A methionine on a helix of the target, alkyl hydroperoxide reductase subunit C from Palleronia, lay in the middle of the binding site, among charged and polar neighbours. The binder was a 73-residue helical minibinder. Every structure and every effect of a sequence change described here was computed, not measured.

Target sequence: MRGDNRAFGERSVADEDAVPCVRVTDLFPDLWAESTQGSVELHDWAQGSYSIFFTHPSSYSPTAEVELVDLARHKDDFDALGCKVMGMSQSDPLTERMWIQELSEKHGLAIPFPIISDEDGRIAAICGLREQNEALDRPVAKTFILGPDLRIRAVQEYIHPVPRSAAELLRIVGLLKSARI

Starting binder sequence: DIEALLRILKDNIPDLSPKDKQIFFFLKSIYREVKARIDRNGGPSDQDRDILARIRDFLERIFERLQERRQQQ

Backbone model:
Amino acid sequence: MRGDNRAFGERSVADEDAVPCVRVTDLFPDLWAESTQGSVELHDWAQGSYSIFFTHPSSYSPTAEVELVDLARHKDDFDALGCKVMGMSQSDPLTERMWIQELSEKHGLAIPFPIISDEDGRIAAICGLREQNEALDRPVAKTFILGPDLRIRAVQEYIHPVPRSAAELLRIVGLLKSARI
Amino acid sequence: DIEALLRILKDNIPDLSPKDKQIFFFLKSIYREVKARIDRNGGPSDQDRDILARIRDFLERIFERLQERRQQQ
């Protein structure tokens, strides 16, 4: 007798309750989100280029301000590598657009990256951020470096208030391109 | 209050700097979107109120710069 309804609730990577595996070599999950530059689908946006997907906890974070300005000052360097940059936070889309405009005025430079809004925390959960943020009661900042095939080449994780470095990201992407990885 | 600032600045667009013209139209666009979201949701959220306060502050800074430019003319 072999009626096995448990096959439908089988514990696999595809299980909706499982924390997705977002490690080096994994295909980064596709997503649709509102961004500071309009709606975006990650795979469509990133395919064919090296890309950086970086998270920050919210708009108006002082550490994220330092990081966004650092990234923006290196825009030409990222362009020279053919590397795209996208941010994410859990702030709503209008709050993010206001923040980007305020940063641009304050620092006298454009912030040229789309920043997606993950208000419901679904993307953060996929990225494993929700669980990590609770471990030390401090925000964790994650960065994924994706190859042109959308597979993860590197993951950085920093605890606030340690700021990420645009120069380090450029170093990594440059080495990856050089090695044709 | 935001409506009044928007009207004043709209009537004085030629006297705004190129940067302030760009910021003015950006703020007007965000203001419209926030108002639409408030209407859809049946009232403002805390995020909506914060955005509106920031829009007002930004418009006031533009208005102050407009008055400074007029004094220098």
């Amino acid at each position: 007798m072999r009626g096995d309804n448990r096959a439908f609730g089988e514990r696999s990577v595809a299980d909706e309750d499982a924390v997705p595996c977002v490690r080096v070599t994994d295909l980064f999950p596709d997503l649709w989100a509102e961004s500071t530059q309009g709606s975006v689908e990650l795979h469509d946006w990133a395919q064919g280029s090296y890309s950086i997907f970086f998270t920050h906890p919210s708009s108006y974070s002082p550490t994220a301000e330092v990081e966004l300005v650092d990234l923006a000052r290196h825009k030409d360097d990222f362009d020279a590598l053919g590397c795209k940059v996208m941010g994410m936070s859990q702030s709503d889309p209008l709050t993010e657009r206001m923040w980007i405009q305020e940063l641009s005025e304050k620092h006298g430079l454009a912030i040229p990256f789309p920043i997606i809004s993950d208000e419901d925390g679904r993307i953060a959960a996929i990225c494993g951020l929700r669980e990590q943020n609770e471990a030390l009661d401090r925000p964790v900042a994650k960065t994924f470096i994706l190859g042109p095939d959308l597979r993860i080449r590197a993951v950085q994780e920093y605890i606030h208030p340690v700021p990420r470095s645009a120069a380090e990201l450029l170093r990594i992407v440059g080495l990856l391109k050089s090695a044709r990885i | 209050d935001i409506e009044a600032l928007l009207r004043i600045l709209k009537d004085n667009i030629p006297d705004l700097s190129p940067k302030d013209k760009q910021i003015f139209f950006f703020l007007k666009s965000i203001y419209r979107e926030v108002k639409a979201r408030i209407d859809r949701n049946g009232g403002p959220s805390d995020q909506d109120r914060d955005i509106l306060a920031r829009i007002r502050d930004f418009l006031e800074r533009i208005f102050e710069r407009l008055q400074e430019r007029r004094q220098q003319q």

The binder's second and third helices lay across the target's Leu94, Thr95, Arg97, Met98, Gln101, Glu102 and Glu105, with the loop residues Tyr60 and Asp92 alongside. Each design was made from the running best, initially the starting binder, and compared with it. All substitutions were in the binder.

## Design 1: Ile51Lys

Ile51, on the third helix, rested against the target's Leu94 and Thr95. The Ile51Lys form was predicted to grip the target far less tightly. No reliable bound arrangement emerged, probably because a charged amine was a poor replacement for a branched hydrocarbon on this largely nonpolar patch. Ile51 stayed.

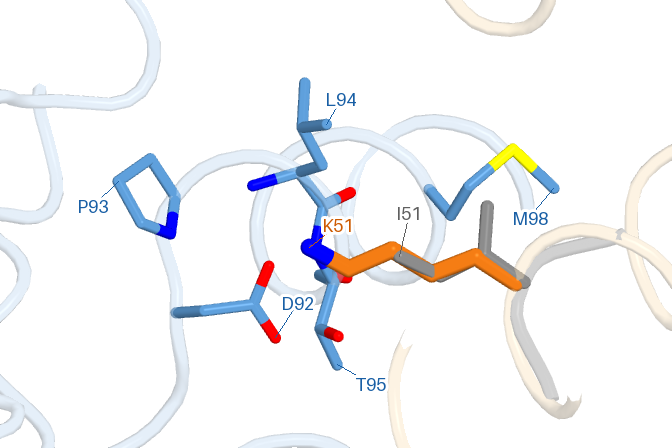
Ile51Lys overlaid on the earlier pose near the target's Leu94, Thr95 and Met98, with the old side chain gray, the new one orange and target residues blue. These views use one predicted model apiece and draw its polar contacts as dashes; a bond that most other predictions lack is treated as absent in the text.

## Design 2: Glu33Gln

Glu33, on the second helix, touched the target's Leu94 and formed a salt bridge with its Arg97. With Glu33Gln made, recognition of the target was expected to deteriorate. The complex could not be modelled with confidence. Glutamine has nearly the shape of glutamate but no charge, which suggested that the attraction to Arg97 mattered. Glu33 was retained.

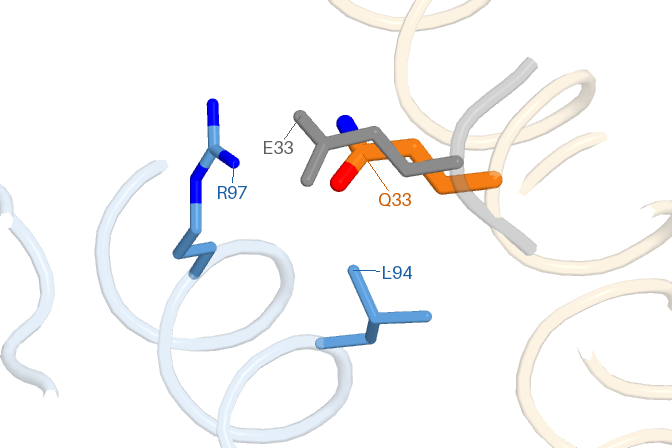
Glu33Gln beside the target's Leu94 and Arg97.

## Design 3: Arg37Tyr

One turn further along, Arg37 made a salt bridge to the target's Asp92. Predicted affinity following Arg37Tyr turned out much lower. The binder had no dependable placement. A stiff, neutral ring cannot pair with a carboxylate as arginine does, a likely cause of the loss. The substitution was dropped.

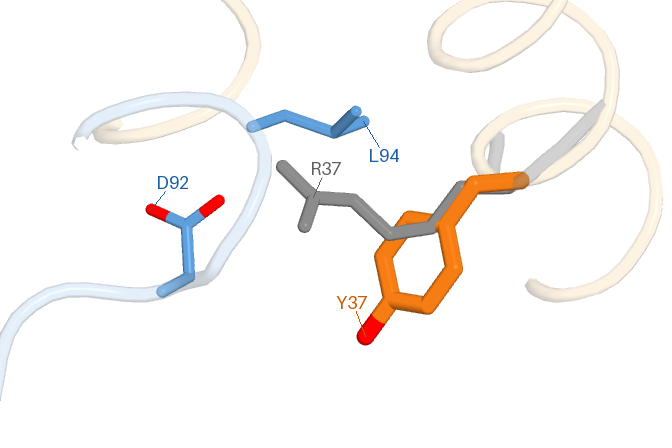
Arg37Tyr superimposed on the earlier pose, with the target's Asp92 and Leu94.

## Design 4: Phe58Met

Phe58, on the third helix, lay against the target's Gln101, Glu102 and Glu105. The Phe58Met form was predicted to grip the target more tightly. Met58 touched only Glu102, so added contact did not explain the gain. A slim, flexible chain may have fitted among these polar side chains more easily than a rigid ring. This became the running best.

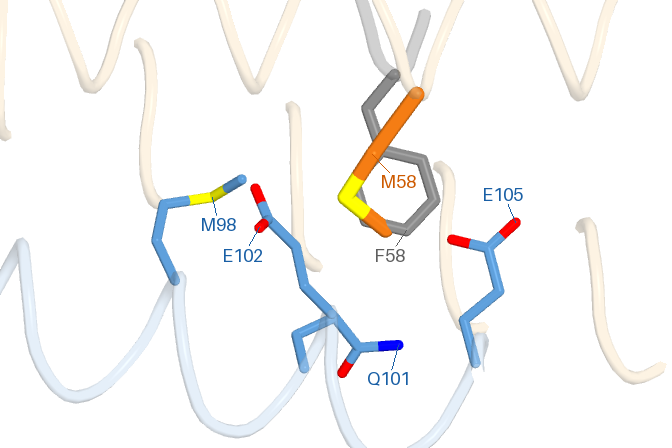
Phe58Met with the target's Met98, Gln101, Glu102 and Glu105.

## Design 5: Asn41Lys

Asn41, at the end of the second helix, had no persistent contact with the target. Under Asn41Lys, modelled recognition continued essentially unaltered. Lysine did not engage the target either, so its charge presumably found no partner there. The running best kept Asn41.

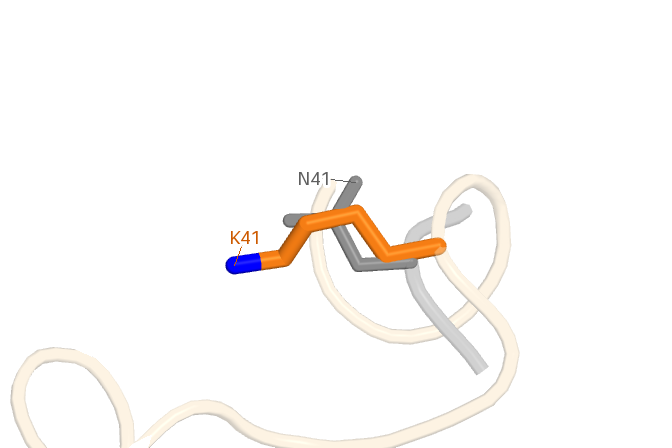
Asn41Lys, with no target residue near enough to draw.

## Design 6: Phe26His

Phe26, on the second helix, covered the target's Arg97, Met98 and Gln101. Computed affinity following Phe26His turned out higher. His26 touched Gln101 alone, but other binder residues shifted: Ser29 hydrogen-bonded to Arg97, Gln47 met Asp92 and Arg54 reached Met98, while Ile51 left Thr95. The smaller, more polar ring may have let the helices settle more closely. His26 was carried forward with Met58.

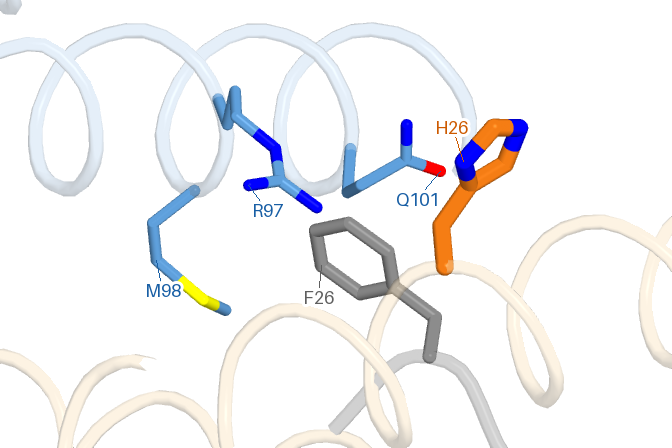
Phe26His facing the target's Arg97, Met98 and Gln101.

## Design 7: Arg54Trp

Arg54, on the third helix, ran along the target's Tyr60, Met98 and Glu102 and formed a salt bridge with the last. The Arg54Trp form was expected to hold the target much more weakly. No credible complex was obtained. Tryptophan removed the charge and put a broad ring in place of a narrow chain, and either could have been responsible. Arg54 remained.

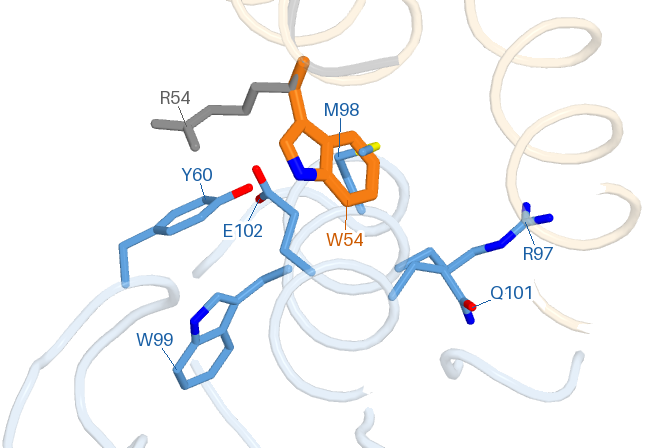
Arg54Trp laid onto the earlier pose, among target residues including Tyr60, Met98 and Glu102.

## Design 8: Lys19Glu

Lys19, near the start of the second helix, touched the target's loop residue Gly108. With Lys19Glu in place, predicted recognition deteriorated sharply. The binder's position became uncertain. The single small contact hardly explained so large a loss, although a negative charge may have been unwelcome near backbone carbonyls and the acidic end of the target helix. Lys19 was kept.

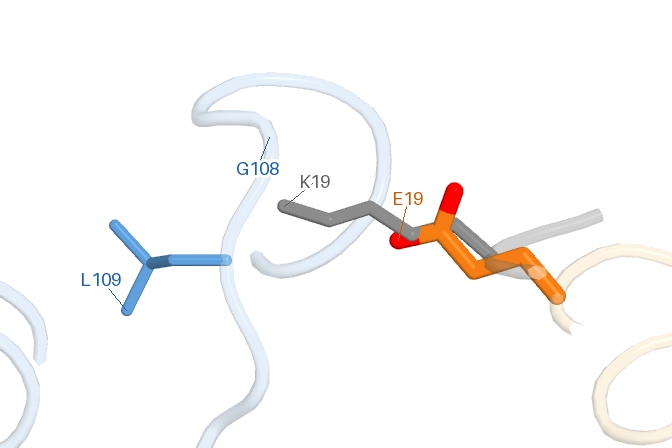
Lys19Glu near the target's Gly108 and Leu109.

## Design 9: Lys19Phe/Leu27Phe/Ser29Asn/Arg61Lys

In the running best, Lys19 met the target's Gly108, Leu27 rested on Met98, Ser29 hydrogen-bonded to Arg97, and Arg61 formed a salt bridge with Glu105. Modelled affinity following Lys19Phe/Leu27Phe/Ser29Asn/Arg61Lys came out far lower. There was no trustworthy pose to inspect. Crowding at Met98 or disrupted polar contacts were both plausible, but no single substitution could be blamed. None was adopted.

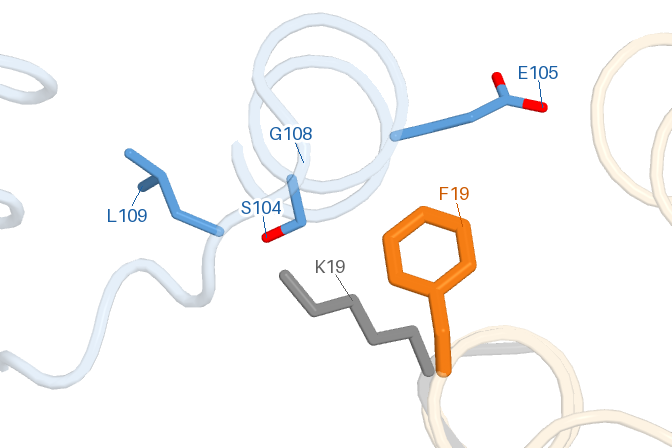
Lys19Phe set onto the earlier pose, with the target's Ser104, Glu105, Gly108 and Leu109.

## Design 10: Arg7Gln/His26Phe/Gln47Thr/Arg61Met

Arg7, on the first helix, made no lasting target contact. His26 touched the target's Gln101, Gln47 touched Asp92 and hydrogen-bonded to Thr95, and Arg61 paired with Glu105. The Arg7Gln/His26Phe/Gln47Thr/Arg61Met form was predicted to grip far less tightly.

Gln7 stayed clear of the target, Phe26 spread over Arg97, Met98 and Gln101, and Ile51 regained Thr95. Thr47 kept Asp92 but lacked the hydrogen bond, and Met61 disengaged. Ser29 also lost Arg97, Arg54 lost Met98, and Met58 lost a contact it had acquired with Glu105. The missing polar links probably contributed, though their shares could not be separated. The set was discarded.

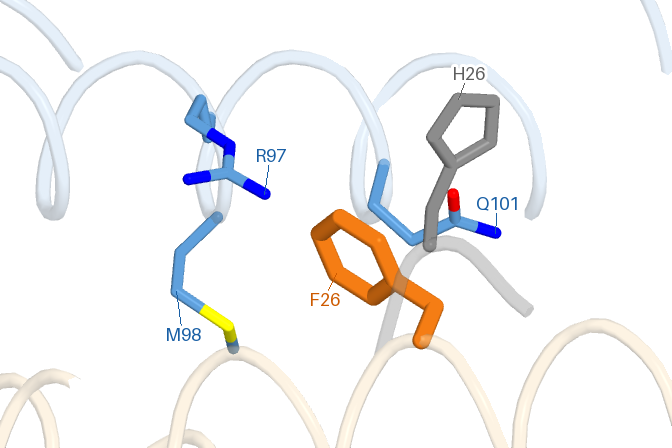
His26Phe against the target's Arg97, Met98 and Gln101.

## Design 11: Leu27Pro/Ile30Val/Ile55Val/Arg65Lys

Leu27, Ile30 and Ile55 surrounded the target's Met98, with Ile30 also touching Arg97, while Arg65 formed a salt bridge with Glu105. Once Leu27Pro/Ile30Val/Ile55Val/Arg65Lys was made, recognition was expected to deteriorate severely. No convincing binding mode was found. Proline tends to break a helix, the valines thinned the nonpolar cover on Met98, and lysine reaches less far than arginine, so several causes were possible. The running best stood.

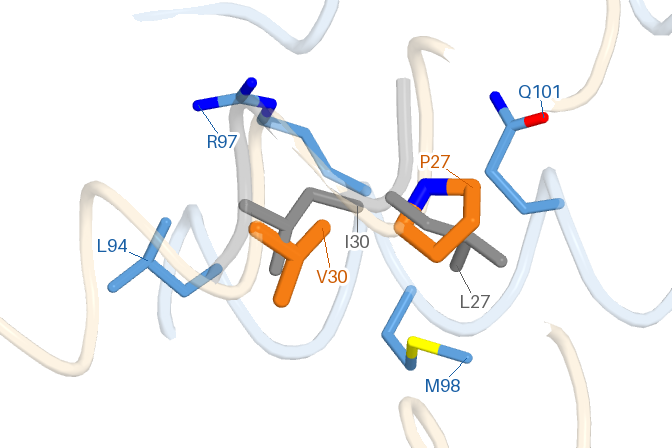
Ile30Val and Leu27Pro overlaid on the earlier pose, with the target's Leu94, Arg97, Met98 and Gln101.

## Design 12: Ile30Val

This design changed only Ile30, which sat against the target's Arg97 and Met98. Predicted affinity following Ile30Val turned out much lower. Again the binder could not be placed reliably. Valine is just one carbon smaller, which suggested that the fit here depended on isoleucine's full length. This substitution alone could have accounted for the previous result, without clearing the others. Ile30 stayed.

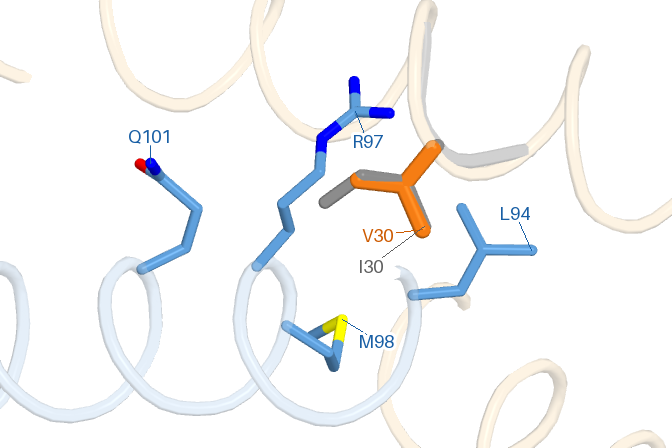
Ile30Val on the earlier pose, beside the target's Leu94, Arg97, Met98 and Gln101.

## Design 13: Ile23Leu

Ile23, on the second helix, leaned on the target's Glu105. The Ile23Leu form was computed to grip the target more tightly. Leu23 touched both Gln101 and Glu105, and the binder's Ile51 picked up Thr95 and Met98. Leucine branches further from the backbone and suits a helix better, which may have improved the seating of the whole interface. Leu23 joined the running best.

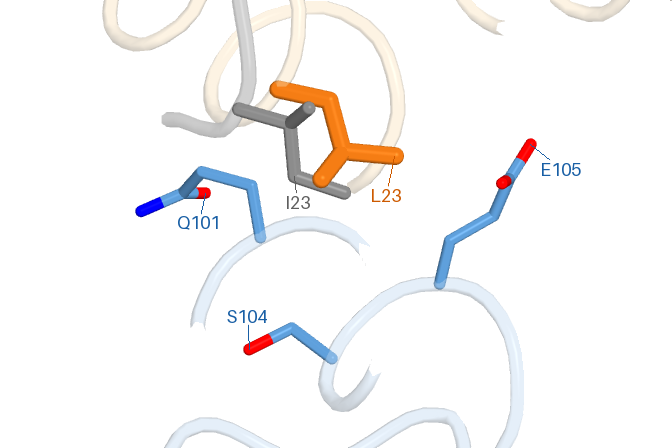
Ile23Leu with the target's Gln101, Ser104 and Glu105.

## Design 14: His26Phe

His26 still touched only the target's Gln101. When His26Phe was made on its own, predicted recognition deteriorated. Phe26 again covered Arg97, Met98 and Gln101, but Ser29 lost its hydrogen bond to Arg97, and both Ile51 and Arg54 came off Met98. This mirrored design 6 and suggested that the larger ring made contacts at its neighbours' expense. His26 was retained.

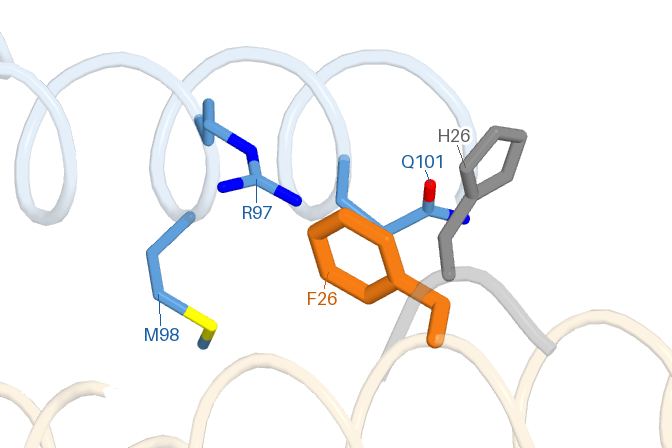
His26Phe alongside the target's Arg97, Met98 and Gln101.

## Design 15: Arg32Gln/Asp50Ala/Asp57Asn/Arg70Ile

Arg32 on the second helix and Asp50, Asp57 and Arg70 on the third had no regular contact with the target. Computed affinity following Arg32Gln/Asp50Ala/Asp57Asn/Arg70Ile turned out higher. The replacements made no such contact either, leaving the gain unexplained by the interface. Net charge was unchanged, but helix stability or local electrostatics may have benefited. All four were carried forward, with none individually credited.

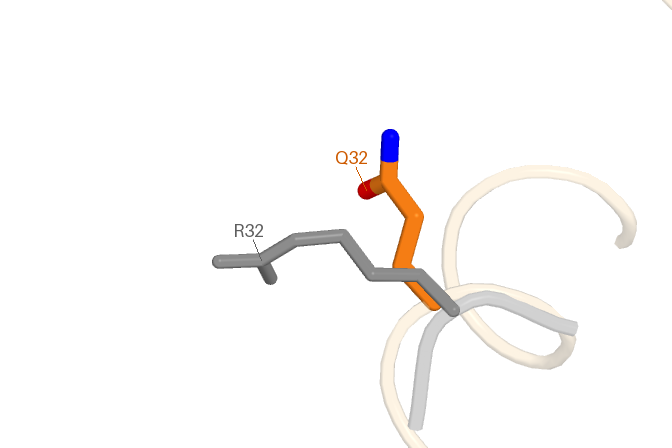
Arg32Gln, with no target residue close enough to show.

## Design 16: Arg61Lys

Arg61, on the third helix, lay against the target's Glu105 and formed a salt bridge with it. The Arg61Lys form was predicted to grip less tightly. Lys61 held no stable contact, and the binder's Leu23 lost Glu105 while Met58 lost Gln101. Positive charge alone seemed insufficient, and arginine's reach and broad guanidinium group probably mattered, consistent with Met61 disengaging in design 10. Arg61 was kept.

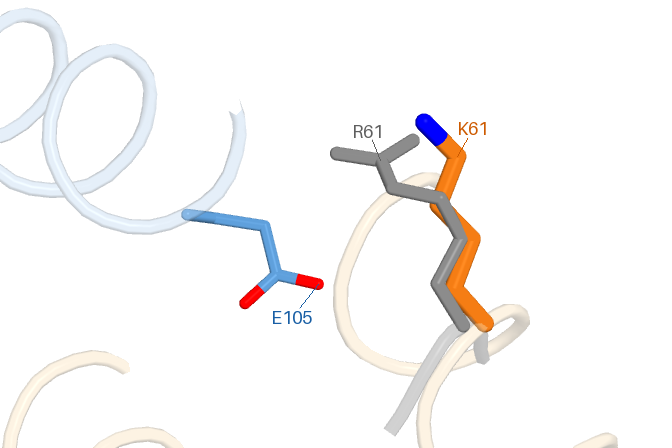
Arg61Lys next to the target's Glu105.

## The overall best

Design 15 was the best overall, carrying Ile23Leu/Phe26His/Arg32Gln/Asp50Ala/Asp57Asn/Phe58Met/Arg70Ile. Its interface was modelled with confidence, and its predicted binding was far stronger than that of the starting binder.

Final binder sequence: DIEALLRILKDNIPDLSPKDKQLFFHLKSIYQEVKARIDRNGGPSDQDRAILARIRNMLERIFERLQERIQQQ

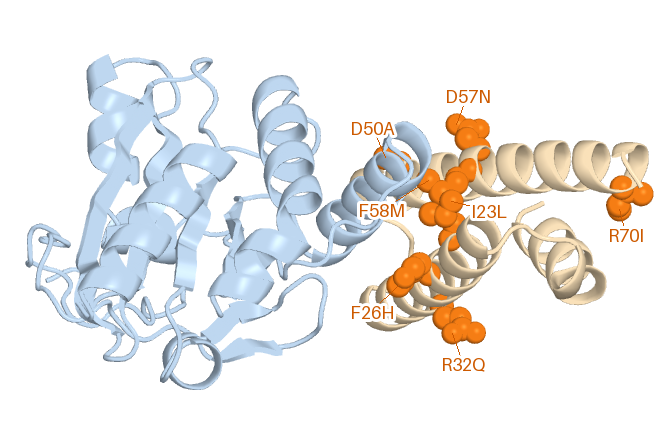
The whole final complex, with the target pale blue, the binder pale orange and side chains that differ from the start as orange spheres.

## What the target wanted

The predictions favored a close aliphatic fit around the target's Met98 and Leu94. The binder's Leu27, Ile30, Ile51, Ile55 and Met58 enclosed Met98, while Val34 and Ile51 lay on Leu94. Shortening Ile30 or putting lysine at 51 was heavily penalized. Leu27 and Ile55 were never changed alone, so their requirements were less certain.

Around this centre, the predictions favored charged partners: binder Arg37 for target Asp92, Arg54 for Glu102, and Arg61 and Arg65 for Glu105, although Arg65 was not tested alone. Glutamate was preferred to glutamine at 33, even though its salt bridge to Arg97 was absent from the final model. Hydrogen bonds from binder Lys19 to the Gly108 backbone, Ser29 to Arg97 and Gln47 to Thr95 completed the rim.

Facing the target's polar stretch from Gln101 to Glu105, the predictions favored leucine at binder position 23, histidine at 26 and methionine at 58. They argued against phenylalanine at 26 or 58, tyrosine at 37, tryptophan at 54, an acid at 19 and lysine in place of Arg61.